Interviewer: The target is a DUF1440 domain-containing protein from the Telluria group.

Target sequence: MNQFFTVDANTRGTASTALLGAVAGAVGVWALDRVDWLMWNREDPRARAQTIRVRPGGEPPSHALVTKVEEFTGLNSTERQHDIAGNITHYSIGIAPAAGYALMRGKMPGNGVSRGALFGLSLFLMQDEALNSLGGLGAKPGAYPWQAHARGLIAHVVYGLTTEFVLNMMDRKKN

Starting minibinder: MSSQFDGSPKQQAKIYKELLIFEYRELKKEGLSDDEALQKAILRVIEFFEDAGNPKAAERFLDSL

Predicted complex (target, then binder):
């Protein structure tokens, strides 16, 4: 028996799978940002004002992390450098979990849609509802209006579904 | 990963402008003159951030003016 045929369905290496997950996650973050932007611009102005009021520095959590690094290191950045670093941080935070998801998703119960949705939801709860608050990058969850939670939830489910969709497209191309 | 809508200074300035306009319009409804409403609206936005314990947000607001 030729062992190459018995391994063929599982020949994708860990590094290759993680790379495909990273690519898919980047597309997922892009989609997240589009949904978030559209919902934000249609949101009640008072809800938007409350979100701005409570978030540290008045800036998104990714940029708040850059601010903390700049304060710790004494690095002075221009407004453009700060924004670039914030966007790099933002994408990194979505790309890394998506690489992990690509490695794990075959072990998760359910179909691709349910796994993608669960991935996005879990990341939202862990990052936005817990870790950003505990790390001082966002306010406590109770300080935000319900609209911020709804927007975040929907945008992250879109991220998870988009990540899964792109991974499936890449798998079909390898067939 | 949280909302990344407005990391650029120009987009942040738009959000701060909307907040300022909201406060200004509320003060105009109370019958204040244009100058009084603007002056108090700016102070309300500063206090709004400071009451939340967020002086950096107040600083970014002032820088956006």

Designer: All structures and outcomes here are computed, not measured.

Interviewer: The first mutant combines Q4L, I15F and N54A. Binder Q4 hydrogen-bonds to target H63, I15 rests against target W40 and I52, and N54 bonds to the target backbone at R55 and G57. What does this do to predicted affinity?

Designer: Lowers it. No reliable pose emerges, so no single edit can be blamed.

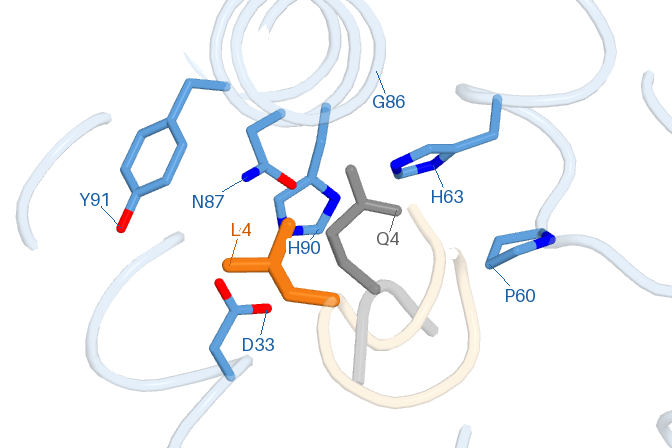
Q4L near target H63 and H90, with the old side chain gray, the new one orange and target residues blue. The close-ups each come from a single predicted structure, whose polar contacts are dashed; the text counts only contacts that most of the models share.

Interviewer: Binder F22 touches target R46, F49 touches target I52 and R53, and R60 pairs with target E59. What happens to binding with F22V, F49W and R60L?

Designer: It's predicted to stay roughly unchanged, though the pose is too uncertain to interpret. We keep the starting design.

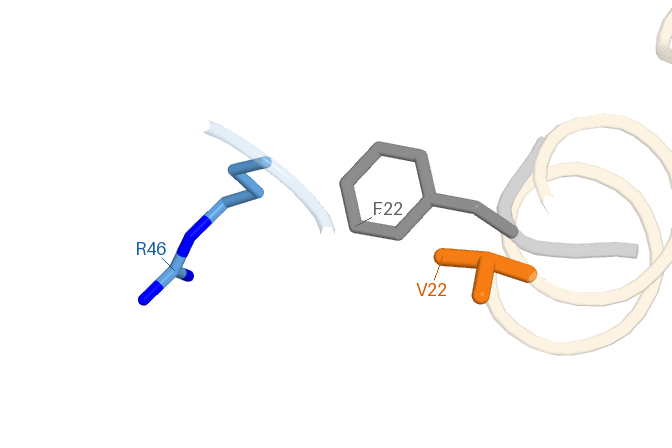
F22V, overlaid on the earlier pose, beside target R46.

Interviewer: Will N54W alone, replacing those backbone hydrogen bonds' donor with a bulky ring, let the binder engage more strongly?

Designer: No, about as strongly in the prediction. Without a dependable pose, I can't say how the ring fits.

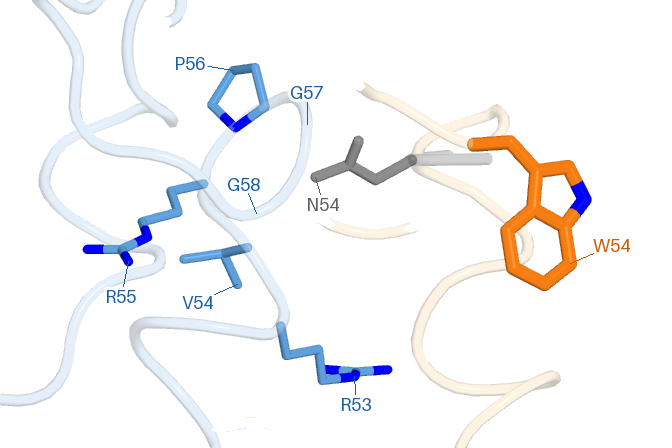
N54W, overlaid on the earlier pose, beside target R53 through G58.

Interviewer: Binder D6 only grazes target R55 and P60. What does D6Q do to affinity?

Designer: Raises it, by prediction, making this the current lead. Q6 brushes target D36 and R55, while binder F5 trades target W40 for D33. Removing a negative charge near those aspartates may help.

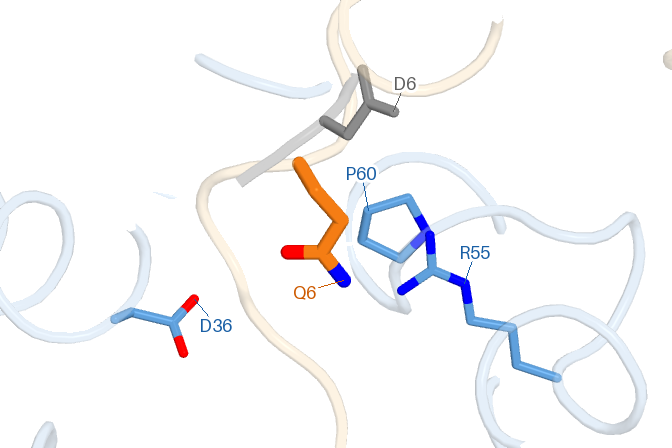
D6Q with target D36, R55 and P60.

Interviewer: Binder S2 touches target P61, Q4 now bonds to target S62 and H90, and F5 lies against target D33 and W37. What happens with S2D, Q4M and F5H?

Designer: Predicted binding hardly changes. The pose shifts: D2 and M4 make only glancing contact, while H5 meets target E59, P60 and H63. Gains may offset losses.

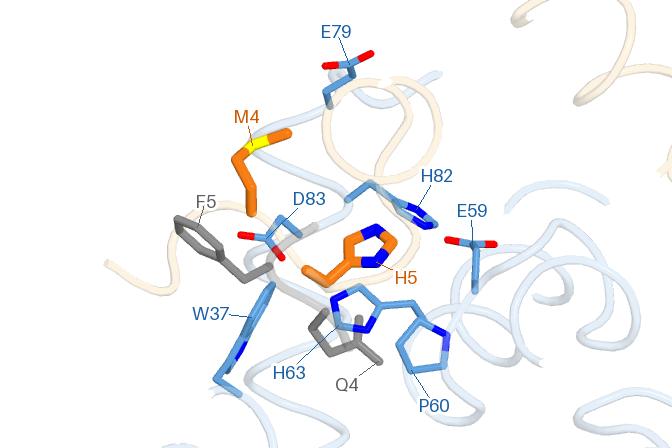
Q4M and F5H, with the old binder overlaid on the new pose, near target W37, E59, P60 and H63.

Interviewer: Binder Q11 skims target W37, K14 has no steady partner, and R60 bonds to target G57, E59 and T67. Will Q11K, K14L and R60D strengthen engagement?

Designer: No, it's modelled as far weaker, with no trustworthy pose. Aspartate could repel target E59, which might explain why R60L's mutant fared better, but neither edit is isolated.

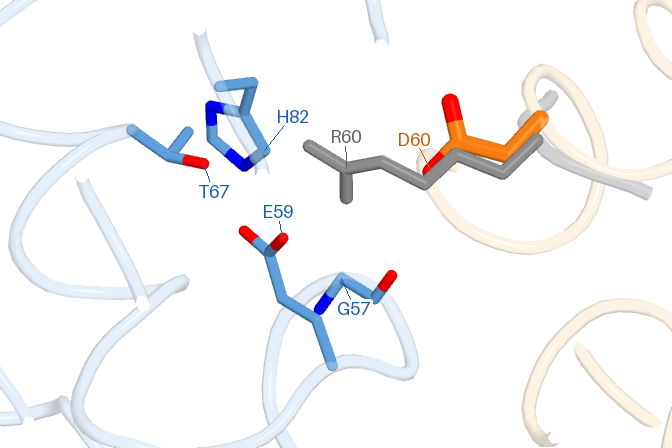
R60D, overlaid on the earlier pose, near target G57, E59 and T67.

Interviewer: What does Q4A, trimming the side chain that bonds to target S62 and H90, do to affinity?

Designer: Lowers it, in the model. A4 only brushes target D33, N87 and H90, and binder N54 loses backbone bonds too. In this pose, glutamine's reach and polar tip seem useful.

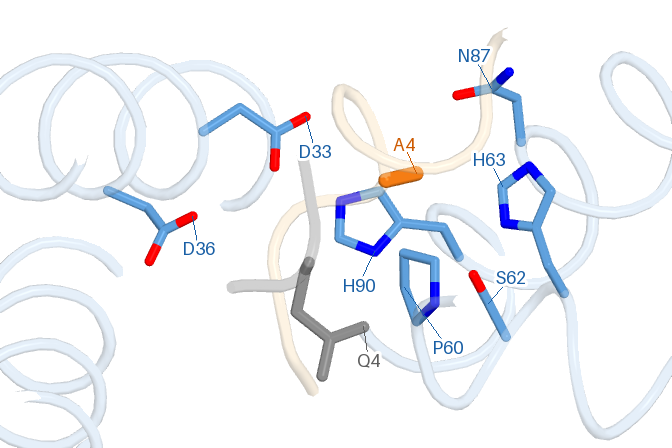
Q4A near target S62, N87 and H90.

Interviewer: Binder Q4 and F5 have those same partners, and E18 forms a salt bridge with target R48. What happens with Q4E, F5L and E18L?

Designer: Nothing much, computationally. E4 bonds to target R55 and Y144, and L5 meets target D36, W37 and W40, but L18 loses steady contact. The new contacts may compensate for the missing bridge.

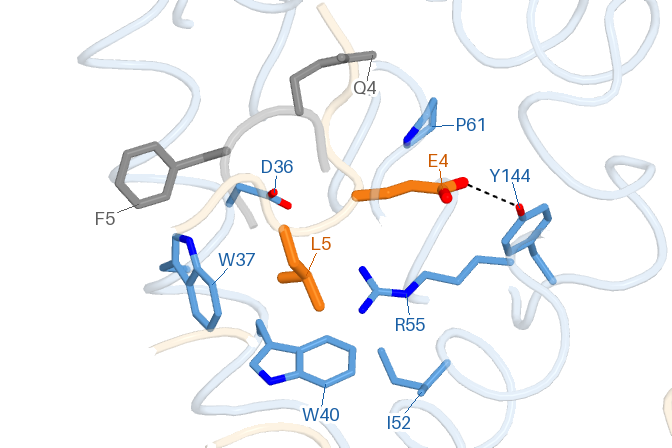
Q4E and F5L, with the old binder overlaid on the new pose, near target W37, W40, R55 and Y144.

Interviewer: Binder G7 lightly touches target P60 and H63. Will G7A let it engage more strongly?

Designer: No, less strongly, as predicted. A7 settles against target H63, which doesn't explain the drop. The loop may need glycine's flexibility.

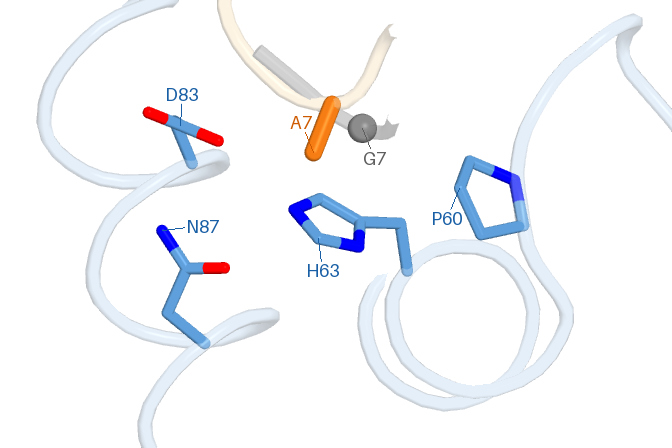
G7A beside target P60 and H63.

Interviewer: Binder Q6 brushes target D36 and R55, E18 pairs with target R48, and A52 touches target R53. What do Q6E, E18R and A52R do to affinity?

Designer: Predicted affinity falls sharply, and the pose becomes uncertain. Each edit could bring like charges together, though their effects can't be separated.

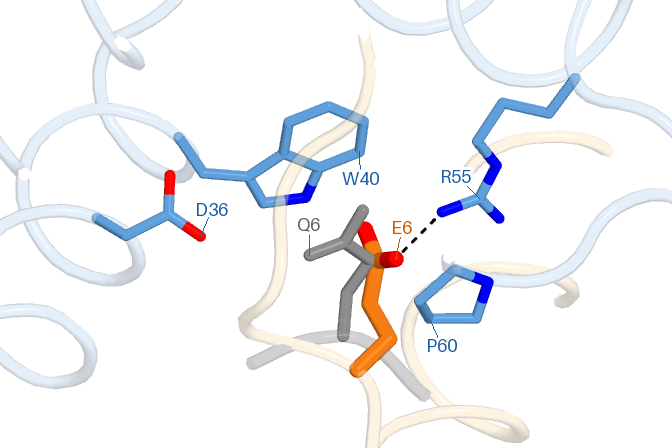
Q6E near target D36 and R55.

Interviewer: What happens if we go with Q6V alone at that lightly touching position?

Designer: Modelled binding gets weaker. V6 nestles against target D36, W37 and W40, but binder S3 and Q4 lose hydrogen bonds to target D36, S62 and H90. Added packing apparently doesn't repay the disturbance to the loop.

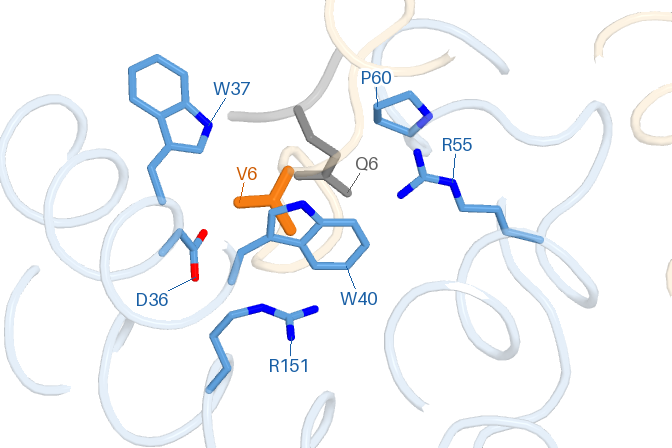
Q6V with target D36, W37, W40 and R55.

Interviewer: Binder F5 touches target D33 and W37, F48 touches target A49 and R53, and N54 bonds to the target backbone at R53, R55 and G57. Will F5T, F48I and N54Q strengthen engagement?

Designer: No, it's expected to weaken. T5 moves to target H90, I48 keeps only target R53, and Q54 bonds only to target G57. Any of these losses might contribute.

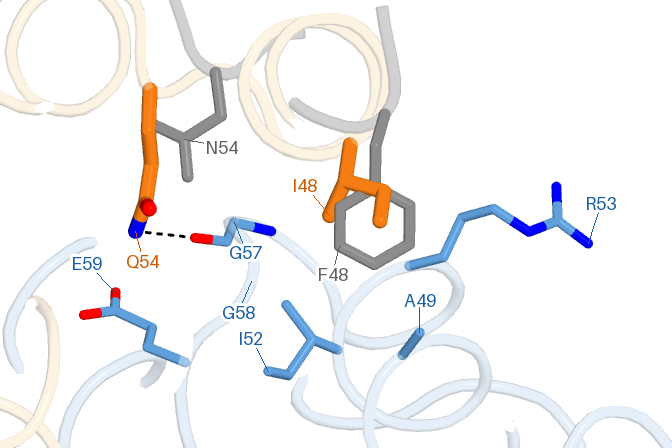
N54Q and F48I, with the old binder overlaid on the new pose, near target A49, R53 and G57.

Interviewer: Binder F5 and F48 start from those same contacts, and L19 touches target A49. What do F5L, L19P and F48T do to affinity?

Designer: They raise predicted affinity greatly, and this becomes the current lead. In a shifted pose, L5 fits against target D36, W37 and W40, P19 reaches target A49 and I52, and T48 hydrogen-bonds to target R53. Binder S3 also bonds to target D128. Smaller side chains may allow closer seating, but F5L appeared earlier without a net gain, so I credit the combination.

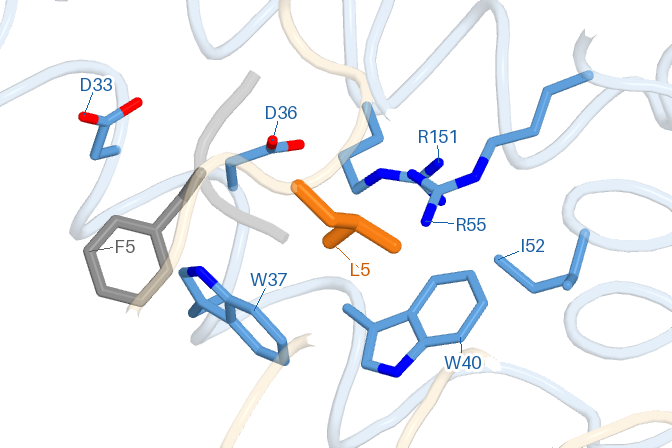
F5L with target D36, W37 and W40.

Interviewer: Binder M1 sits among target V29, L32, H90 and L123, F22 covers target P45, R46 and A49, and T48 bonds to target R53. What happens with M1N, F22Q and T48A?

Designer: Predicted binding weakens. N1 makes backbone bonds to target D128 and H156, Q22 keeps only faint contact, and A48 loses the hydrogen bond. Giving up two hydrophobic side chains plausibly contributes.

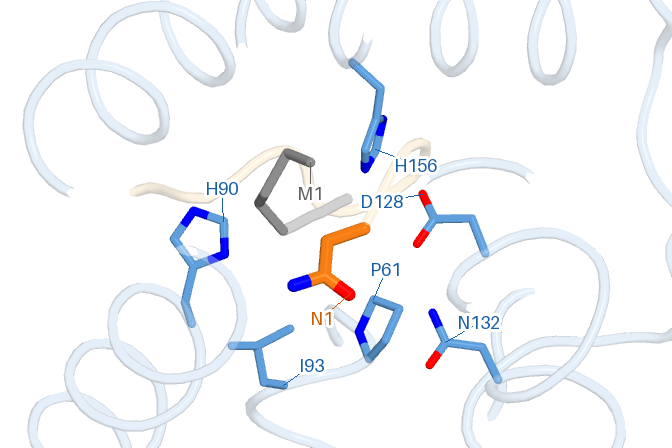
M1N, with the old binder overlaid on the new pose, near target H90, D128 and H156.

Interviewer: Binder S2 contacts target P61 and H90, E18 contacts target W40 and R48, and F22 covers the same patch. Will S2D, E18A and F22R strengthen engagement?

Designer: No, the model has it far weaker. D2 keeps target P61 and bonds to target D128 through its backbone, A18 loses steady contact, and R22 just skims target A49. Lost packing, the missing salt bridge and an acid near D128 could all matter.

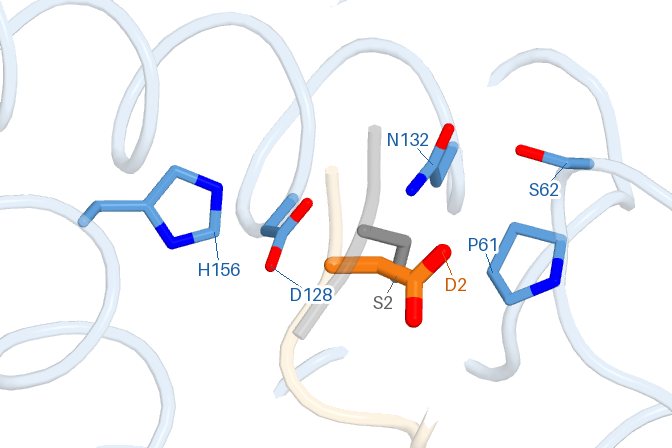
S2D near target P61, D128 and H156.

Interviewer: Binder S2 has those same partners, I15 touches target W37 and W40, and Y16 touches target G58. What do S2G, I15V and Y16L do to affinity?

Designer: Raise it substantially, by prediction, so this is now the current lead. V15 keeps both tryptophans and adds target I52, which binder F49 also reaches. G2 and L16 make only light contact. Less bulk may again improve the fit, though no edit is isolated.

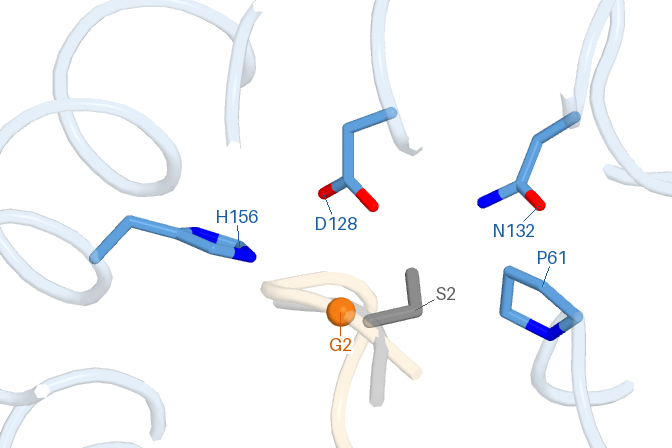
S2G near target P61, D128 and H156.

Interviewer: Binder A52 grazes target R53 and V54. What happens with A52S?

Designer: Predicted binding holds steady, so we keep the current lead. S52 grazes the same residues, and its hydroxyl seems to add little.

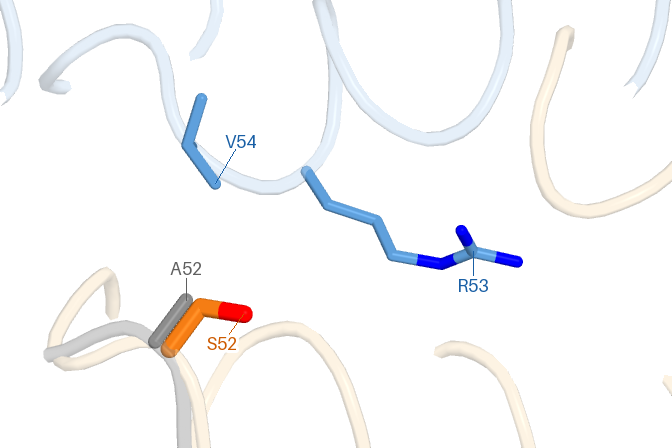
A52S beside target R53 and V54.

Interviewer: Which design is best overall?

Designer: The one carrying S2G, F5L, D6Q, I15V, Y16L, L19P and F48T. It has a confident modelled interface and is predicted to bind far better than the start.

Final sequence: MGSQLQGSPKQQAKVLKEPLIFEYRELKKEGLSDDEALQKAILRVIETFEDAGNPKAAERFLDSL

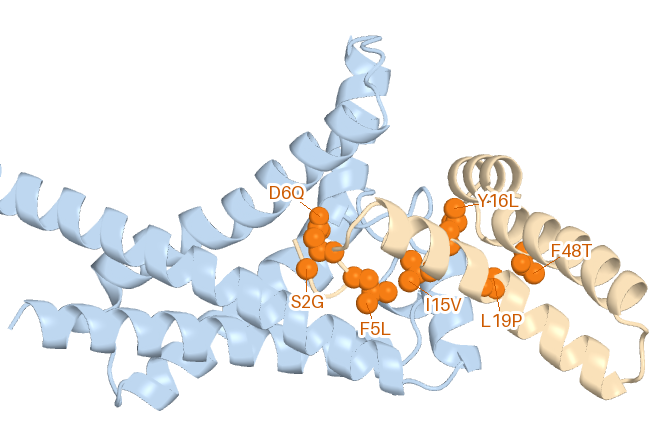
The final complex, with the target pale blue, the binder pale orange and side chains that differ from the start as orange spheres.

Interviewer: What does this target want from a binder?

Designer: The predictions favor compact nonpolar side chains at binder positions 5, 15 and 19, against target W37, W40, A49 and I52. Larger hydrophobic ones remain at M1, by target I93, and at F22 and F49, along the target helix spanning P45 to R53.

They also favor a flexible, polar N-terminal loop, with glycine at 2 and 7, S3 bonding to target D128, and glutamine at 4 and 6. In the final pose, Q6 bonds to target S62, N87 and H90. Binder N54 holds the target backbone, while binder E18, E23 and R60 pair with target R48, R53 and E59, respectively.

Avoid alanine at 4 or 7, valine or an acid at 6, and reversing the charges at 18 or 60. The single edits at 4, 6 and 7 give the clearest evidence, while most other preferences are inferred from combined edits and modelled contacts.